Designing a minibinder for a bacterial acyl carrier protein

The target was a bacterial acyl carrier protein: MTVLNETTIRSALRAFIMESFLFGNTEQAFDDSDSFMENGIVDSTGILELISFIEEQYNIQIDDEELIPENLDSINNLVSFIARKTAKMG

The starting binder had 93 residues: PETEEEKEEALKGLRKKRDEMIKKAYKSKMPKRERKLLIIAFNFIIMIASEHLNARDVLKEALKAKNLEDLMKVAAKVEKQGQEKLKEERANQ

Here is the predicted structure of the unmutated complex.
Amino acid sequence: MTVLNETTIRSALRAFIMESFLFGNTEQAFDDSDSFMENGIVDSTGILELISFIEEQYNIQIDDEELIPENLDSINNLVSFIARKTAKMG
Amino acid sequence: PETEEEKEEALKGLRKKRDEMIKKAYKSKMPKRERKLLIIAFNFIIMIASEHLNARDVLKEALKAKNLEDLMKVAAKVEKQGQEKLKEERANQ
Repeated sequence: MTVLNETTIRSALRAFIMESFLFGNTEQAFDDSDSFMENGIVDSTGILELISFIEEQYNIQIDDEELIPENLDSINNLVSFIARKTAKMG
Repeated sequence: PETEEEKEEALKGLRKKRDEMIKKAYKSKMPKRERKLLIIAFNFIIMIASEHLNARDVLKEALKAKNLEDLMKVAAKVEKQGQEKLKEERANQ
């Protein structure tokens, strides 16, 4: 686990979302607290791609039981979730 | 059909439908990617419907869904609606 501080995690998640789902369009601003689904930032297939990126980047495994909006529906939710999963590893 | 009680009954039905379709997905050995997508789509649709007063159409369509393809169409409508909202917010800035 080489990168665990919140700022680095937020930056990586934002970069992935911008490149993969917003195609680098900086005019589509969103806050770290904004719901991905409610605001149409990331759809269900995009959430699955985010999960794959997170599992690879942070060397964690996300179980079916954890596929809930409370873990996945915003940058803030994802940062909290990643922190919890990586804390259990170590 | 638009009271909070009626909405909660529809959500209860949708949660039951989710659990049944997930169980069926395990029994049929649905590919892992499709199973996870089914779970994500259901949970997110349930969240959106529970948090919005105007969720009636979303709930109706989700309750009619027979398979993953149907459910993904519901999710796509929710996503399109959210994109339109985001464009409106930027236009007001």

Every structure here was predicted, and every effect came from comparing modelled interfaces, with nothing measured.

Round 1. We begin with L86F, in binder helix 4, where the leucine only grazed the target's A29 and N39. Predicted binding after the edit was better than that of the starting design. The phenylalanine rested against target F30, N39 and I41, probably because its larger ring reached nonpolar surface that leucine could not. This design became the incumbent.

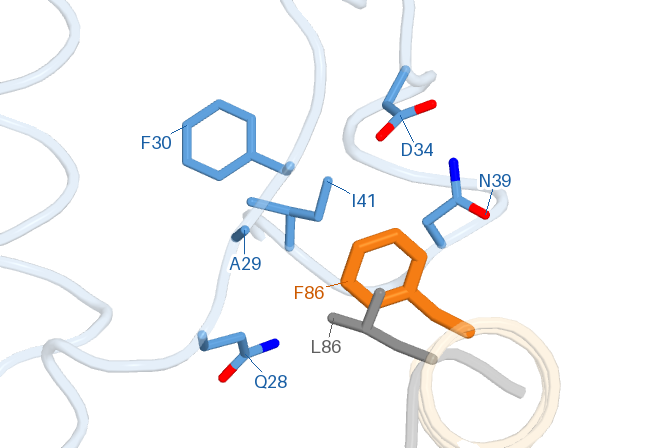
L86F near target F30, N39 and I41, with the old side chain gray, the new one orange and target residues blue. The close-ups each come from a single predicted structure, whose polar contacts are dashed; only those that persist from model to model count as bonds in the text.

Round 2. K66E reversed a charge in a binder loop, where the lysine had no lasting contact with the target. At a glance, the edit seemed neutral for predicted binding. The glutamate found no partner either, which would explain the indifference, although binder L37 lost touch with target T45. The incumbent stayed.

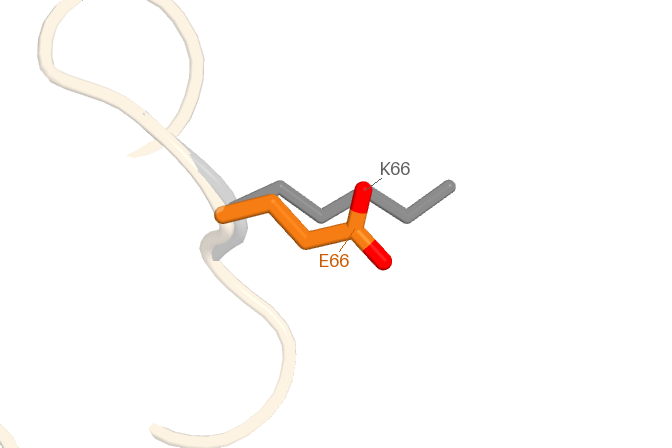
K66E, with no target residue close enough to be drawn.

Round 3. K36M, I39A and G82Q came together. In binder helix 2, K36 lay against target L48 and L67, hydrogen-bonded to the I62 backbone and formed a salt bridge with D64, while binder I39 touched target D64 and L67. G82, in helix 4, skimmed target E38, N39 and G40. The computed call was a loss of binding. Methionine added target I51 but gave up both polar links, alanine kept only L67, and glutamine met M37 and E38. Binder Y26 also lost its hydrogen bond to target D64. A weaker hold around D64 was a plausible cause, but no single edit could be blamed, and all were dropped.

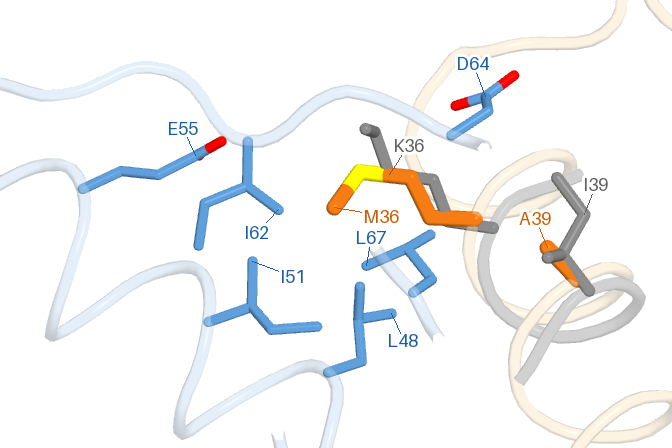
K36M and I39A, with target L48, I51, E55, I62, D64 and L67.

Round 4. I39N changed only the isoleucine lying against target D64 and L67. The model suggested that it likely disfavored complex formation. Asparagine, like alanine before it, kept L67 and lost D64. The site appeared to suit isoleucine's branched, nonpolar bulk, so I39 stayed.

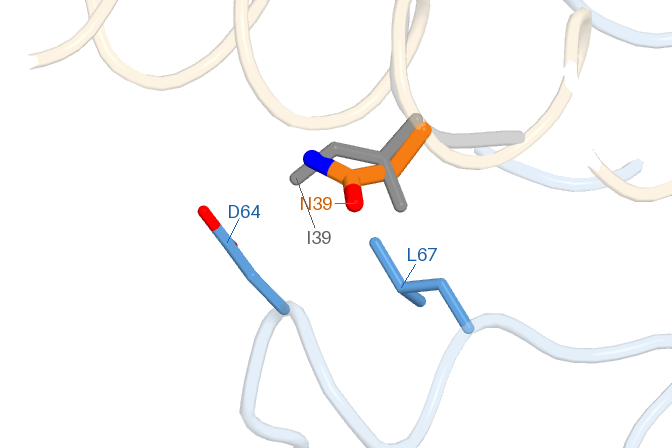
I39N, with target D64 and L67.

Round 5. E51K replaced a glutamate in binder helix 2 that sat near the like charge of target E38. Predicted affinity remained at the incumbent's level. The lysine formed a salt bridge with E38, but binder E79 lost its contact with target M37 and its hydrogen bonds to S44. Those changes may have cancelled out, and the edit was not kept.

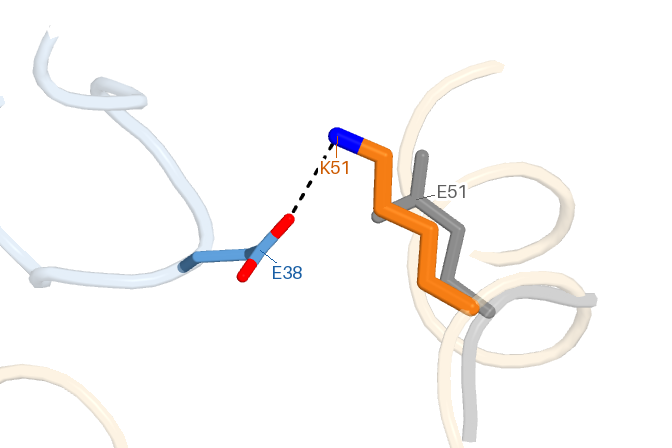
E51K, with target E38.

Round 6. K36R, E51K and E79F were combined. Binder K36 held target L48, L67, I62 and D64, and binder E51 faced target E38. In helix 4, E79 touched target M37 and hydrogen-bonded to S44, but also sat against the negative charge of D43. Binding was predicted to be better than the incumbent's. Arginine kept the lysine's contacts and added a salt bridge to target E55, while K51 paired with E38. F79 spread across target M37, G40, I41, V42 and D43. Removing two repulsions and covering nonpolar surface probably helped, though this round could not divide the credit. All three edits entered the new incumbent.

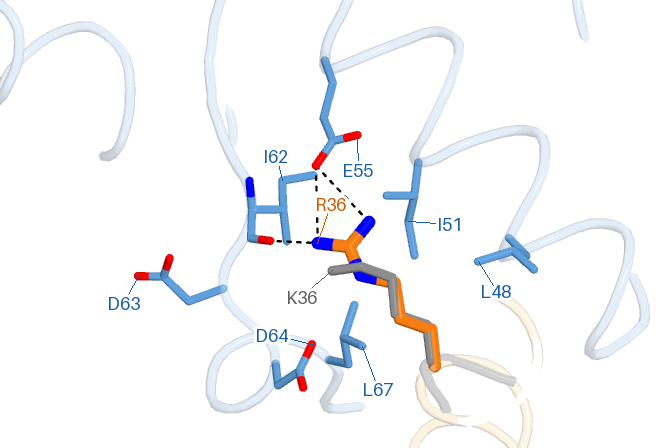
K36R, with target L48, I51, E55, I62, D64 and L67.

Round 7. Next came R36K, I40Y and F79Y. Binder R36 had salt bridges to target E55 and D64, and F79 covered M37 and the stretch from G40 to D43. Binder I40, in helix 2, nestled among target S44, I47, L48 and L67. On a quick look, the set seemed to leave predicted binding unchanged. The binder settled in a different position, with K36 lacking both salt bridges, Y40 on target M37 and I47, and Y79 on M37 alone. New contacts from binder R35, M47 and H52 may have compensated. The incumbent stayed.

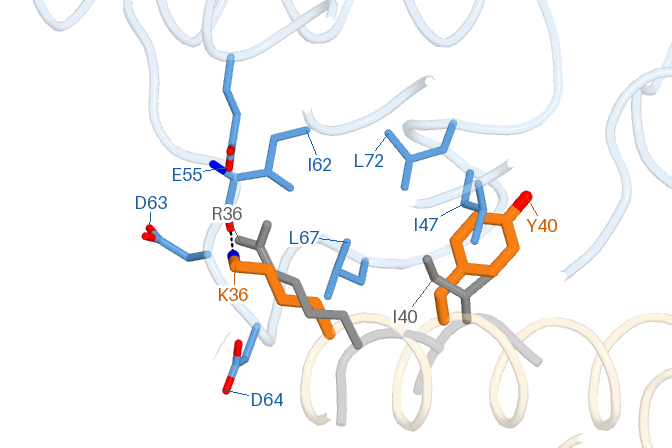
R36K and I40Y, with target I47, E55, I62, D64, L67 and L72.

Round 8. Y26R altered a tyrosine in binder helix 1 that hydrogen-bonded to target D64. The computed verdict on binding was no change. The arginine formed salt bridges with target D64 and E65, but binder R36 lost its own bridge to D64. The two arginines may have competed for one partner, and Y26 was retained.

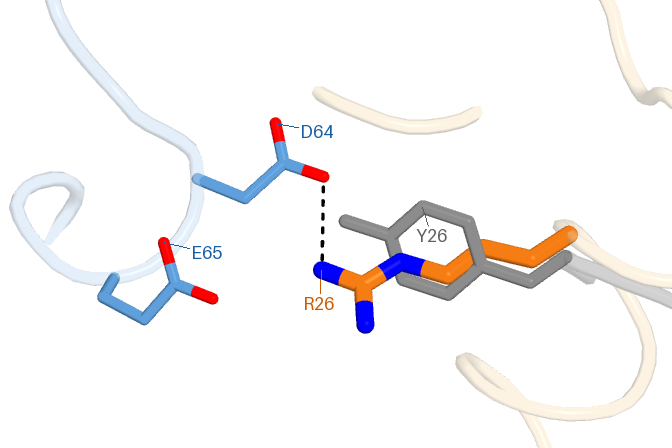
Y26R, with target D64 and E65.

Round 9. R36N, I40Y and A41S all fell in binder helix 2. R36 had polar links to target E55, D64 and the I62 backbone, I40 sat among target S44, I47, L48 and L67, and A41 only brushed S44. Together, the edits were predicted to disfavor complex formation. Asparagine lost all those polar links, while serine gained a hydrogen bond to target S44. Y40 spread over target M37, I47, L67, I68, P69 and L72, as binder F44 lost I47, L72 and D73. The tyrosine may have crowded its neighbor, but it had been tolerated in round 7, so the weaker anchoring at position 36 was also a suspect. None was kept.

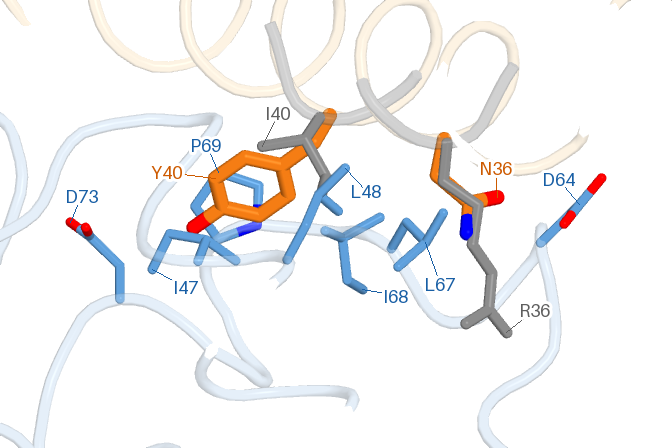
I40Y and R36N, with target I47, L48, D64, L67, I68, P69 and D73.

Round 10. R36K, now alone, restored lysine where arginine bridged to target E55 and D64. Modelled affinity matched the incumbent's. Lysine kept target L48, L67 and the I62 backbone bond without either salt bridge, so the bridges looked dispensable. With E51K also neutral alone, this pointed indirectly to E79F as a main contributor in round 6. R36 stayed.

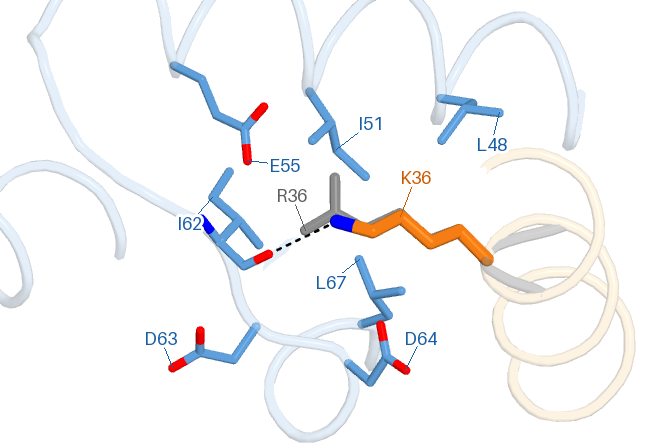
R36K, with target L48, I51, E55, I62, D64 and L67.

Round 11. I48Y put a ring in binder helix 2, where isoleucine leaned on target M37 and E38. Predicted binding was on par with the incumbent's. The tyrosine only grazed E38, but binder V78 picked up target M37 and binder I40 reached target I51, perhaps making up the difference. The edit was set aside.

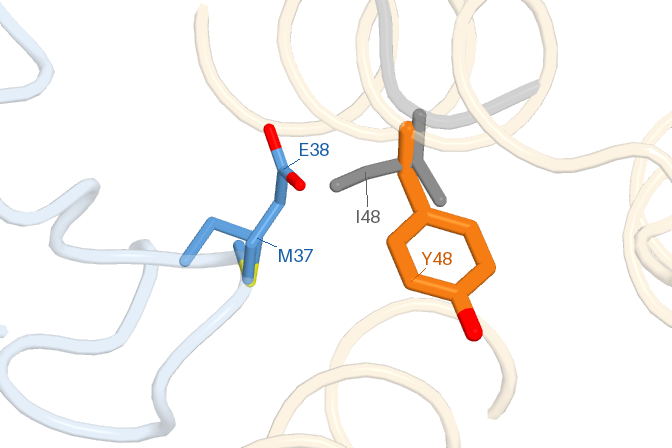
I48Y, with target M37 and E38.

Round 12. R36Y swapped out the arginine that lay along target L48 and L67 and bonded to E55, D64 and the I62 backbone. At first sight, this seemed neutral for modelled binding. Tyrosine kept both leucines and the backbone hydrogen bond with no charge at all. Notice that lysine, arginine and tyrosine all made that bond, whereas methionine and asparagine, each in a losing combination, did not. It may therefore have mattered more than the charge. The incumbent stayed.

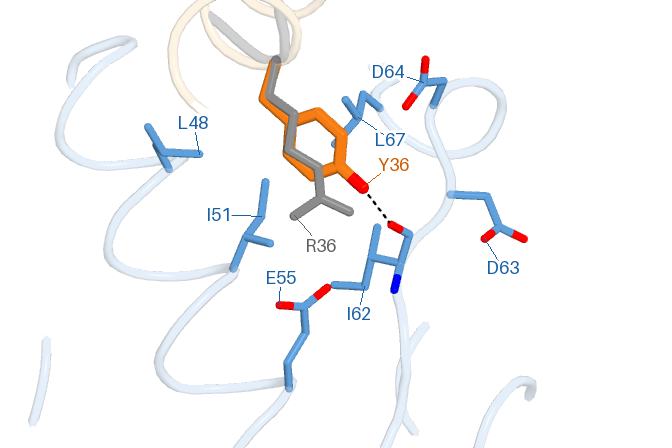
R36Y, with target L48, I51, E55, I62, D64 and L67.

Round 13. R36K, F44P and K51A again changed binder helix 2. R36 bridged to target E55 and D64, F44 covered target M37, I47, P69, L72 and D73, and K51 paired with E38. The predicted effect on binding was no change. Lysine kept the D64 bridge, proline touched only M37, and alanine had no regular partner. The contacts did not explain this tolerance, especially as proline usually disturbs a helix. The edits were not carried forward.

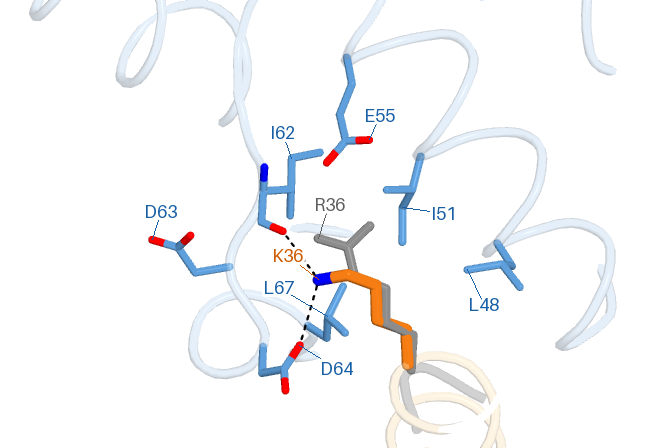
R36K, with target L48, I51, E55, I62, D64 and L67.

Round 14. L37Y, I39R and F86Y were tried together. Binder L37, in helix 2, rested on target S44 and L48, and I39 on target D64 and L67. F86, in this incumbent, only lightly touched target A29 and N39. The model indicated that the combination strongly disfavored complex formation. Y37 moved to target L48 and S52, R39 left its partners for E55 and Q61, and Y86 met M37 and E38 while hydrogen-bonding to S35 and D73. Such different partners suggested a displaced binder. The loss fitted the earlier trouble with replacing I39, but could not be pinned on it. All three were discarded.

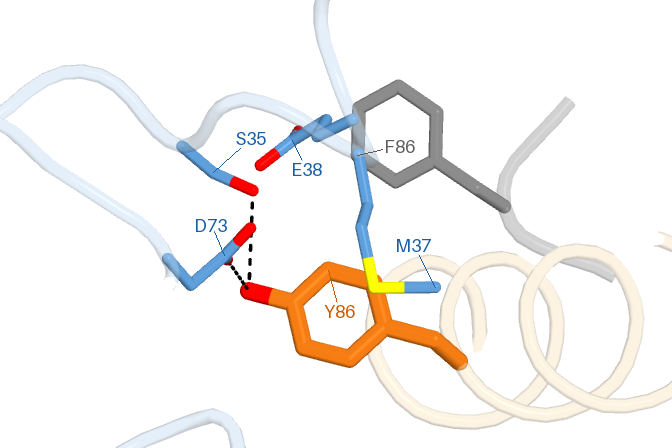
F86Y, with the old binder laid onto the new pose and target S35, M37, E38 and D73 drawn.

Round 15. I40L exchanged the isoleucine among target S44, I47, L48 and L67 for its isomer. Affinity was predicted to hold steady. Leucine lost S44 but kept the nonpolar partners, which probably sufficed. I40 stayed.

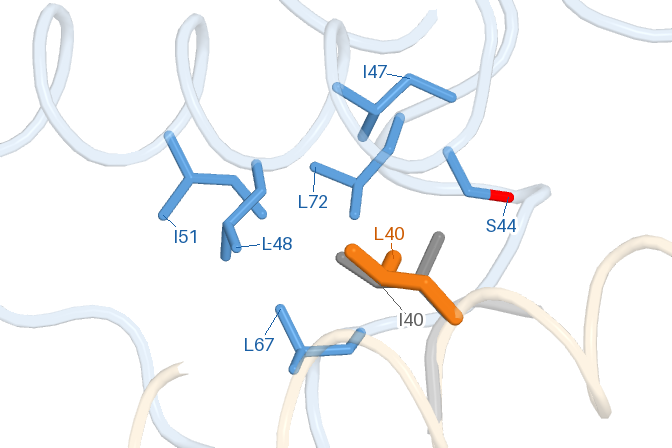
I40L, with target S44, I47, L48 and L67.

Round 16. A62V enlarged an alanine in binder helix 3 that made no persistent contact with the target. Predicted binding was better than the incumbent's. Valine did not reach the target either. Elsewhere, binder I40 gained target I51, H52 leaned on target E38, and Q83 hydrogen-bonded to the target's M37 backbone, while some contacts faded, including the bridge from binder R36 to target D64. Valine may have adjusted how the binder's helices fitted together, but no direct contact explained the gain. The edit was kept.

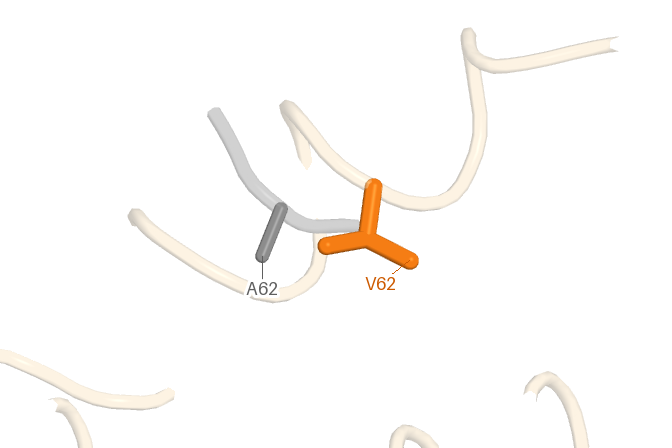
A62V, with no target residue close enough to be drawn.

The best design overall carried K36R, E51K, A62V, E79F and L86F. It was predicted to bind far better than the start, with a confidently modelled interface, and its sequence was: PETEEEKEEALKGLRKKRDEMIKKAYKSKMPKRERRLLIIAFNFIIMIASKHLNARDVLKEVLKAKNLEDLMKVAAKVFKQGQEKFKEERANQ

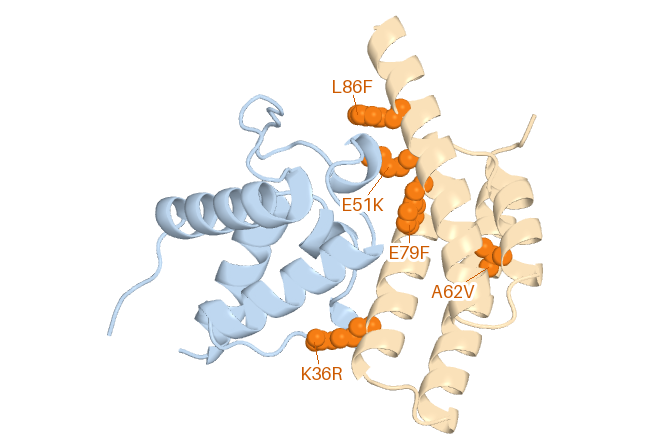
The whole final complex, with the target pale blue, the binder pale orange and the side chains that differ from the start as orange spheres.

So what did this target want? The predictions favored a nonpolar face on binder helix 2, with L37, I39 and I40 covering the target patch around I47, L48 and L67. Position 39 did best as isoleucine, while 40 also accepted leucine. Position 36 suited a long side chain able to lie along target L48 and L67 and hydrogen-bond to the I62 backbone. Binder F44, M47 and I48 extended the interface over target M37, P69 and D73, although changes at 44 and 48 were tolerated.

On helix 4, the predictions favored phenylalanine at 86 and, less directly, at 79, which finished against target E38 and M37 respectively. They also favored valine at binder position 62, away from the interface. Around the edge, binder Y26 and R35 held target D64, and binder K51 and H52 met target E38, yet extra salt bridges alone brought no predicted gain. The changes to avoid, by these predictions, were replacing I39 with a small or polar residue and, more tentatively, giving up the hydrogen bond from position 36 to the target's backbone.